The surface covered by this minibinder lies on a flavoprotein from Micromonosporaceae. It is made of short helical stretches and neighboring loops, with exposed proline, leucine and tryptophan side chains among polar and charged ones. All structures and effects described here come from computation, not from experiment.

Target sequence: MTQRGVLSLVACAAPPVLHIGELVELLQEDGWTVCLTATPTAATWIDRKALARQTGYPVRVEWRMPGDPEPHPPATAVAVVPATFNVINKWALGINDTLALGILNETLGAAIPIYAFPNVKAQLAAHPSYEQHVRLLREAGVTVTPLATELKWRMVADRLQAPA

Starting binder, 79 residues: SASLNAGRTYPELLAAWQAAQRLINELLEHRRQRAAAGVPARERSERDLELDRQIQALVDVYDFDEILEIIREHEAAEQ

This is the structural model for those sequences.
């Protein structure tokens, strides 16, 4: 079994998130230790207890208080799956108003692989501001791969195996 | 900024959040029923796909993390 490291998986509120457990299974089979963080809305949609049992780590939603133990081991890679239009824009702007965005913003300063899989319809993805934000994230080192219309978690998991 | 909620009223934002939660609950119940009937989770029905489209349409229009924060602040002010 290949040991791939610790993947910090950030989940946003778009319909693919309801199937995130299938992706987690594939990533674990590939040799990842998977640790989930969810946006506040995504946390209301997913089964946090089931996902915590599956990963072996709590699903994070809120900032921890100073002095609280760190619930996740240090990440060796980060992926946001799915990423919404709003999260992509906020991330590119450095807006830090959720734990999920805090992790994504902090990761841009880290020397580890960063992947984003937007789930945004074509007309909205063509918005000039959004296109500029995706470009900025790519220039900052993020590998941005839009989710296909026909969702295939195997293709997402395979993208994370590619050399940086 | 490209905020999706700019200029909208609290009643509209609350209604959008409630609609999203209703659609999510309907989708989860539909998936539970199919699982109980032995259908593999990766086999998606036309109803599953329709619910996904309706949820995505709301996600494309609204910033639900901001809406949730607004709802929580509104509820706190009423206490």

The binder presents three helices to this surface. Each mutant is made from, and compared with, the best sequence so far, called the working design.

The first mutant combines D48L and F64Q. D48, in helix 2, has no steady target contact, while F64, in helix 3, rests against target T41 and hydrogen-bonds to it through the backbone. Predicted affinity falls, and the starting sequence remains the working design. Q64 keeps the backbone bond and meets target W45, and L48 finds no partner. The binder also shifts, taking D52 and I55 off target P15. A polar amide may replace the phenyl ring poorly, although the two mutations cannot be separated.

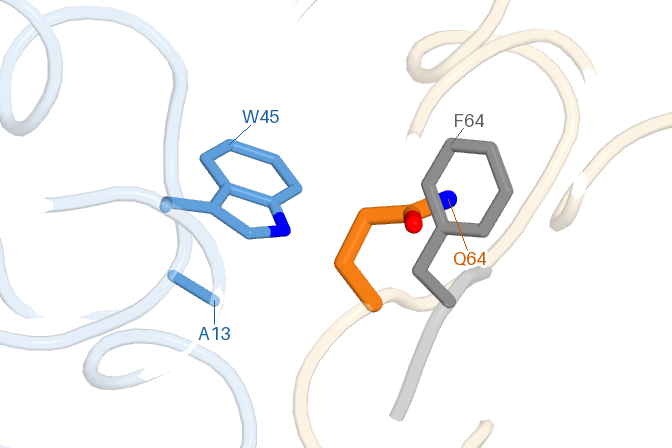
F64Q near target A13 and W45, with the old binder laid onto the new pose; the old side chain is gray, the new one orange and target residues blue. Throughout, dashed lines are the polar contacts of just the one model drawn; the text follows the consensus of the predictions, so the two can differ.

L28P is paired with D48E. L28, in helix 1, only grazes target L18 and W45, and D48 has no lasting partner. Predicted affinity is essentially unchanged, and neither mutation is kept. Neither new residue makes steady contact, and binder Q21 and R31 lose their contacts with target T44 and H19, respectively. Proline usually strains a helix, so its tolerance here is unexpected, but the leucine had little contact to lose.

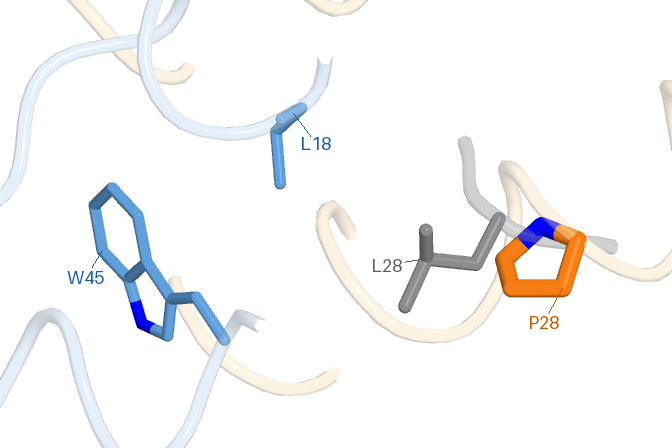
L28P beside target L18 and W45.

L4R and I24L alter two hydrophobic contacts: L4, in the N-terminal loop, lies against target F85, and I24, in helix 1, against target L18 and W45. The pair is predicted to impair binding and is discarded. R4 merely brushes target L124, while L24 retains both partners. The binder moves, gaining salt bridges to target E22 and D47 but drawing D52 and I55 away from target P15. The new ion pairs apparently do not make up for the lost packing.

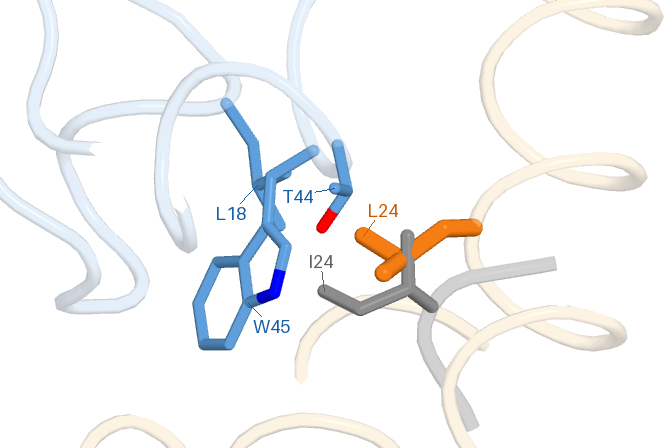
I24L with target L18, T44 and W45.

D48E and D52E each lengthen an acidic side chain in helix 2. D48 makes no steady contact, and D52 sits against target P15. Predicted affinity rises, and this mutant becomes the working design. E48 remains unengaged, but E52 hydrogen-bonds to target H19. The pose shifts so that binder L28 meets target I46, R32 pairs with target D47, and R44 also bonds to H19. The longer reach of E52 is the likelier cause, since D48E appeared in an earlier neutral mutant, but D52E is not tested alone.

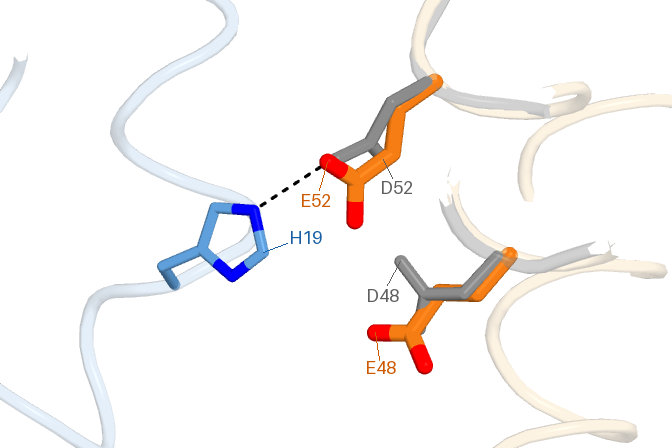
D52E and D48E with target H19, the old binder laid onto the new pose.

In this pose, binder F64 lies against target W45, and R72, also in helix 3, skims target P40. With F64W and R72N, predicted affinity falls sharply, and both are dropped. W64 still contacts W45 and adds a backbone hydrogen bond to target T41, while N72 has no steady partner. Binder W17, in helix 1, loses its contact with target T44. The larger indole may disturb the packing nearby.

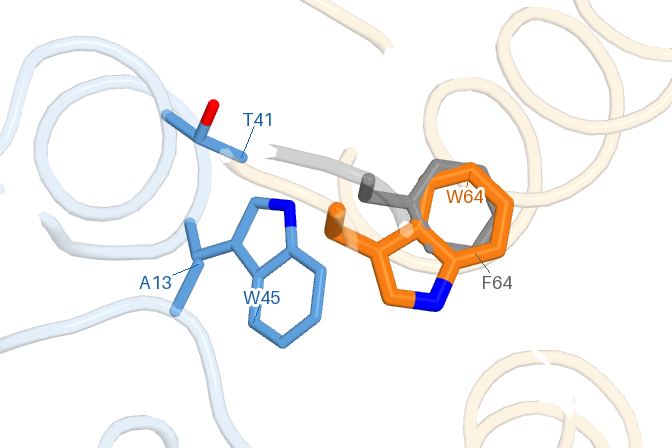
F64W among target A13, T41 and W45.

Another mutant carries D60Y and F64Y. D60, in helix 2, hydrogen-bonds through its backbone to target K121, and F64 contacts target W45. These mutations are predicted to impair binding severely and are not retained. Y60 leans on K121 without the hydrogen bond. Y64 behaves much like W64, keeping W45 and bonding to target T41, while binder W17 again leaves target T44. Position 64 may have little room for a larger, more polar ring, though D60Y could contribute.

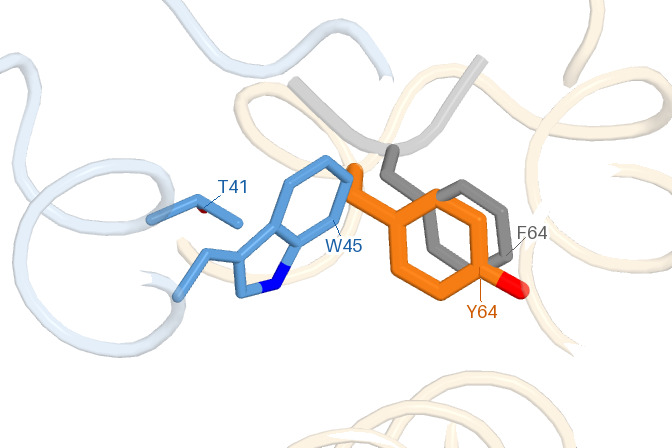
F64Y beside target T41 and W45.

V59M and D65Y come next. V59, in helix 2, touches target P15 and W45; D65, in helix 3, hydrogen-bonds to target T41 and T84 and lies against target N86. There is a large fall in predicted affinity, so the working design stands. M59 preserves the valine's contacts and adds a backbone bond to target K121. Y65 rests against target N86 and K90 but bonds to neither threonine. A compact carboxylate probably suits these hydroxyl groups better than a bulky ring does.

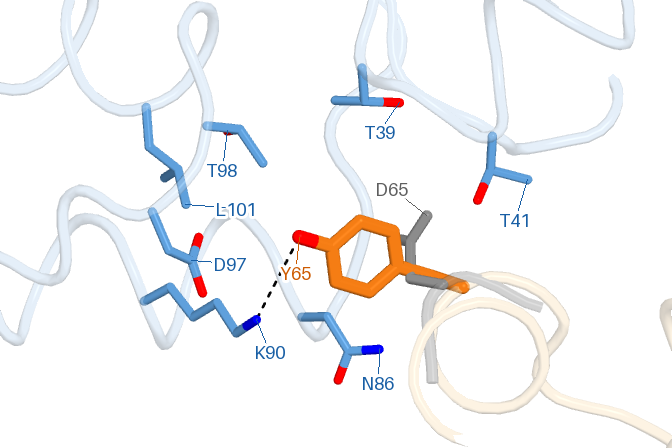
D65Y amid target T39, T41, N86, K90, D97, T98 and L101.

L27R changes a helix 1 residue that contacts target L18. It is combined with R44N in the following loop, where the arginine hydrogen-bonds to target H19 and forms a salt bridge with target E22. Predicted affinity holds about level, and the mutations are not adopted. N44 hardly reaches H19. R27 keeps the L18 contact and bonds to its backbone, while binder R31 loses its bonds to L18 and H19. The new arginine may partly compensate, or these polar contacts may be worth little.

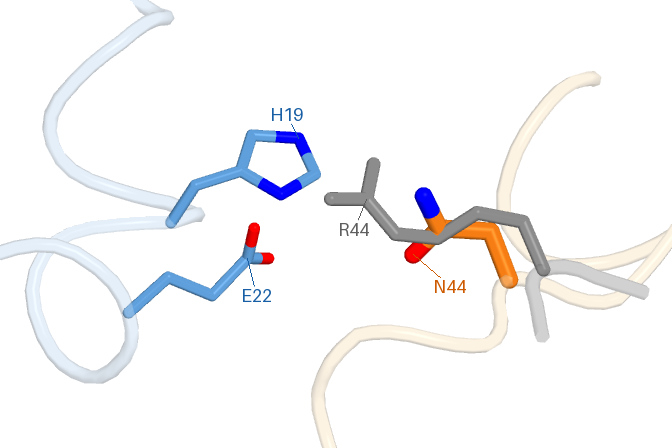
R44N near target H19 and E22.

R31D and L68D introduce acids into helices 1 and 3. R31 hydrogen-bonds to target H19 and the backbone of target L18, and L68 covers target P40 and T41. Predicted affinity falls steeply, and the mutant is set aside. Neither aspartate makes steady contact, and binder W17, Q21 and L28 lose contacts as well. Aspartate can neither donate the arginine's hydrogen bonds nor supply the leucine's nonpolar surface. Because the R31 bonds disappeared in the preceding mutant without net cost, L68D may be the more damaging mutation.

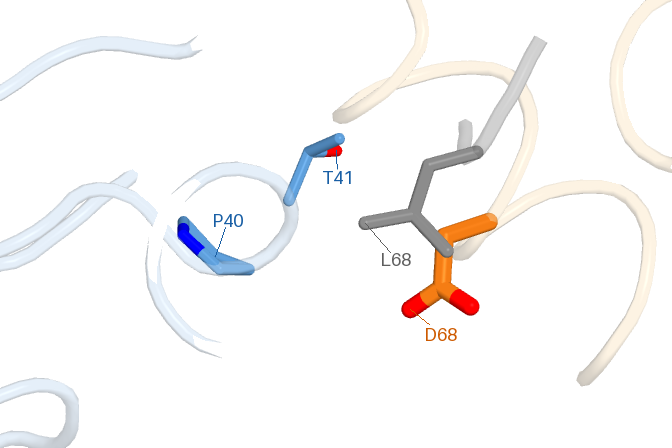
L68D beside target P40 and T41.

Q56N and E66D each remove one methylene group. Q56, in helix 2, touches target P15, whereas E66, in helix 3, has no steady partner. The combination is predicted to impair binding and is not carried forward. N56 still touches P15 and D66 now meets target N86, but binder D65 loses its bond to target T41, and W17 parts from target T44. These indirect losses may matter, although the contacts do not reveal which mutation causes them.

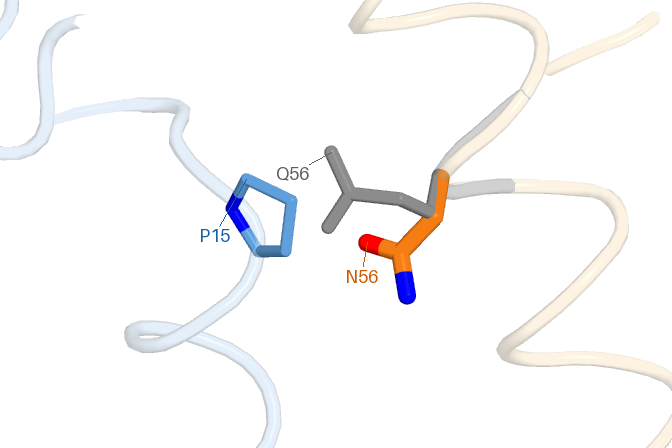
Q56N next to target P15.

L28F and L68M replace leucines with other hydrophobic residues. L28 contacts target I46, and L68 contacts target P40 and T41. Predicted affinity falls, and both leucines stay. F28 reaches target W45 as well as I46, but M68 retains only P40, and the salt bridge between binder R32 and target D47 is lost. Side-chain shape seems to matter here as well as hydrophobicity.

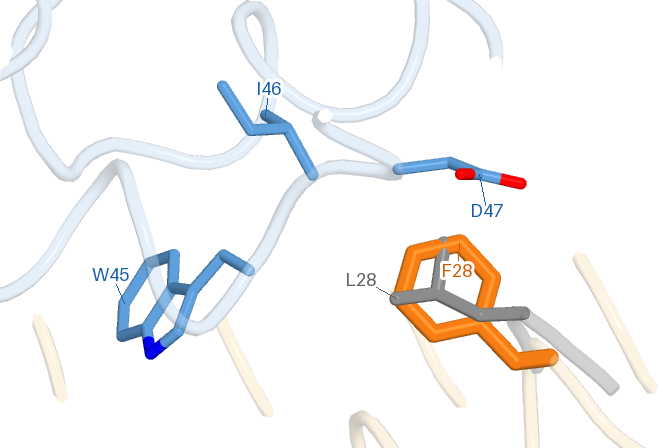
L28F with target W45, I46 and D47.

A20M, in helix 1, and H74R, in helix 3, change residues with no steady target contact. The mutant is predicted to improve binding and becomes the working design. M20 reaches target W45, while R74 remains unengaged. Binder D63 and D65 gain hydrogen bonds to target N86, with D65 giving up target T84. The long, flexible methionine plausibly covers tryptophan surface that alanine cannot reach, although a contribution from H74R is not excluded.

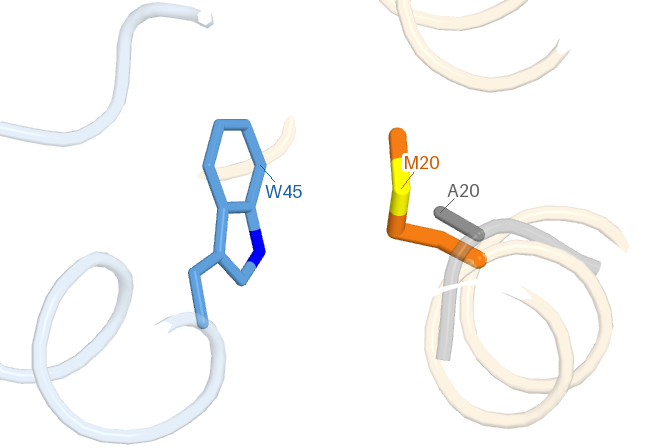
A20M beside target W45.

D63L and F64M alter adjacent residues at the start of helix 3. D63, in the connecting loop, hydrogen-bonds to target N86, and F64 lies against target W45. Predicted affinity falls, and the mutations are dropped. M64 maintains the W45 contact, but L63 only brushes target F85 and L124, and binder D65 also stops bonding to N86. Losing these hydrogen bonds is a likely cost, and methionine may fit less well than the phenyl ring.

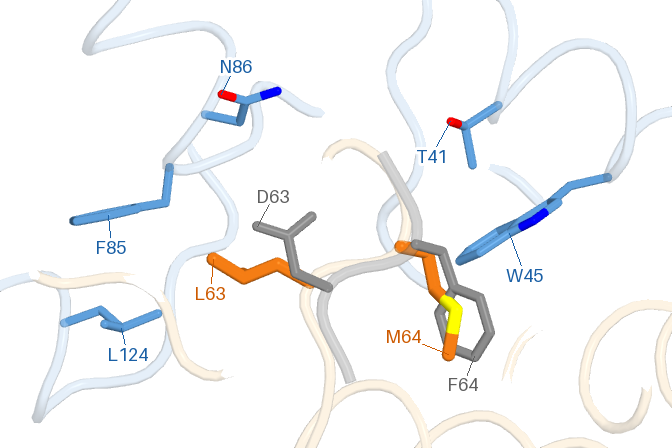
F64M and D63L with target T41, W45, F85, N86 and L124.

A2V changes an N-terminal residue without steady contact, and I24F changes one that rests on target W45. Together they are predicted to impair binding greatly, leaving the working design as it was. V2 is unengaged, while F24 touches target L18 and W45. The binder shifts, separating W17 and Q21 from target T44, and L28 from target I46. The bulkier ring probably forces helix 1 to sit differently.

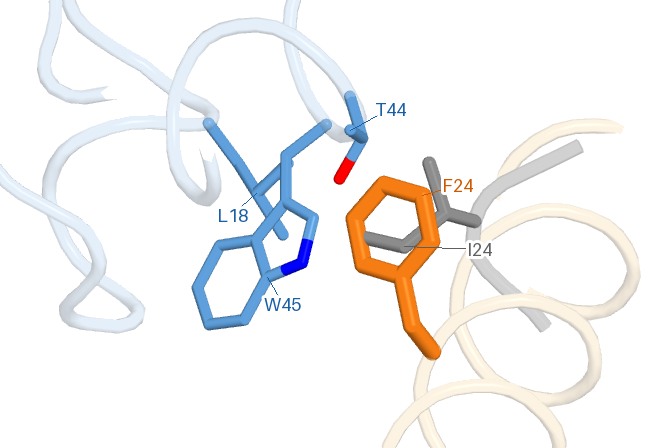
I24F with target L18, T44 and W45.

A2E is paired with R72I. A2 has no steady partner, but in the current working design R72 contacts target P40 and forms a salt bridge with target E62. Predicted affinity barely changes, and neither mutation is kept. Neither E2 nor I72 engages the target, and binder L28 loses target I46. The salt bridge appears dispensable, perhaps because water competes for its charges.

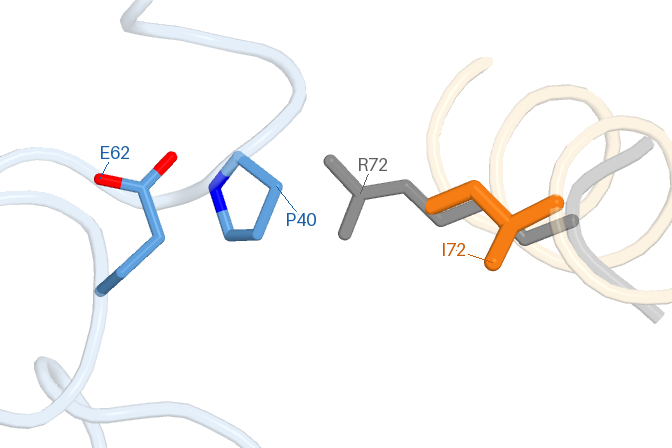
R72I near target P40 and E62.

D65L and L68N swap polar and nonpolar character along helix 3. D65 hydrogen-bonds to target T41 and N86, and L68 covers target P40 and T41. The result is a steep fall in predicted affinity, and the mutant is discarded. L65 touches the aspartate's partners but cannot bond to them with its side chain; N68 bonds to T41 but abandons P40. Binder W17 and M20 also lose their contacts. The target seems to need the polar and nonpolar groups in their original places.

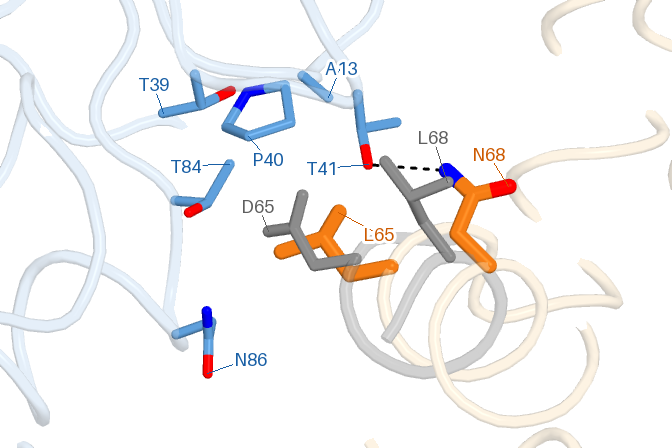
D65L and L68N among target A13, T39, P40, T41, T84 and N86.

I24Q and R72G replace the isoleucine against target W45 and the arginine that meets target P40 and E62. Predicted affinity falls markedly, and neither is retained. Q24 still touches W45, and G72 has no steady contact. The pose shifts, pulling binder W17 off target T41 and T44 and breaking the bond from Q21 to T44. Since R72I was tolerated, the polar residue at 24 is suspect, though glycine could also destabilize helix 3.

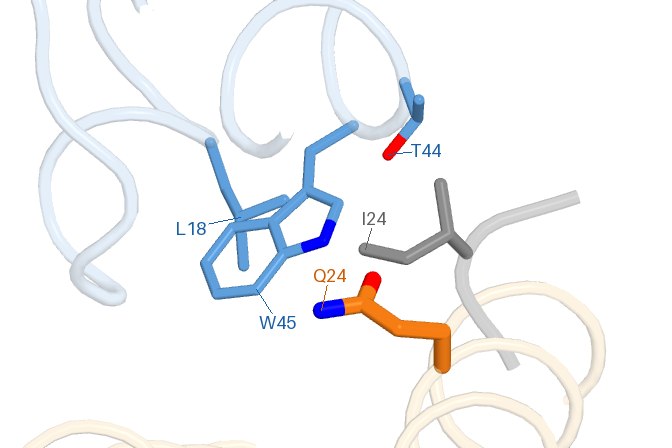
I24Q with target L18, T44 and W45.

The best design carries A20M, D48E, D52E and H74R, and its predicted affinity is far above that of the start, with a confidently modeled interface.

Final binder: SASLNAGRTYPELLAAWQAMQRLINELLEHRRQRAAAGVPARERSERELELERQIQALVDVYDFDEILEIIREREAAEQ

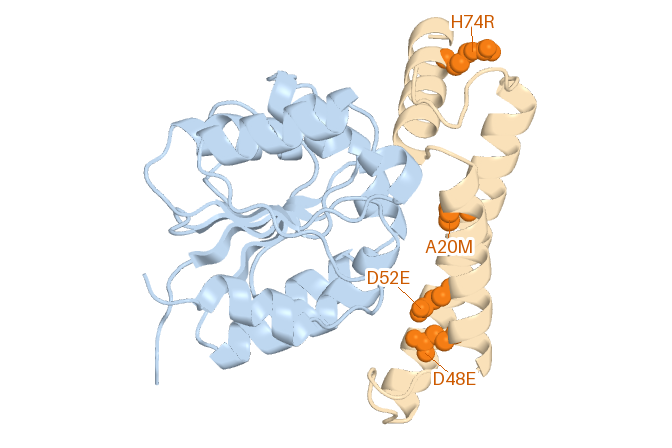
The whole final complex, with the target pale blue, the binder pale orange and side chains that differ from the start as orange spheres.

The predictions favor a binder that surrounds target W45 with well-fitted nonpolar side chains: methionine at 20, isoleucine at 24, valine at 59 and phenylalanine at 64. Leucine at binder position 68 covers target P40 and T41. Binder W17 lies against target T41 and T44, and many mutants with lower predicted affinity lose its T44 contact.

Around this core, the favored polar residues are glutamate at binder position 52, reaching target H19, aspartate at 63 for target N86, and aspartate at 65 for target T41 and N86. The salt bridges from binder R44 and R72 appear more negotiable, and positions 2, 48 and 74 make no steady contact.

The models argue against larger rings at binder positions 24 and 64, polar residues at 24, 64 or 68, and nonpolar replacements for the aspartates at 63 and 65. Because all mutations were made in pairs, these preferences remain inferences, strongest where several mutants agree.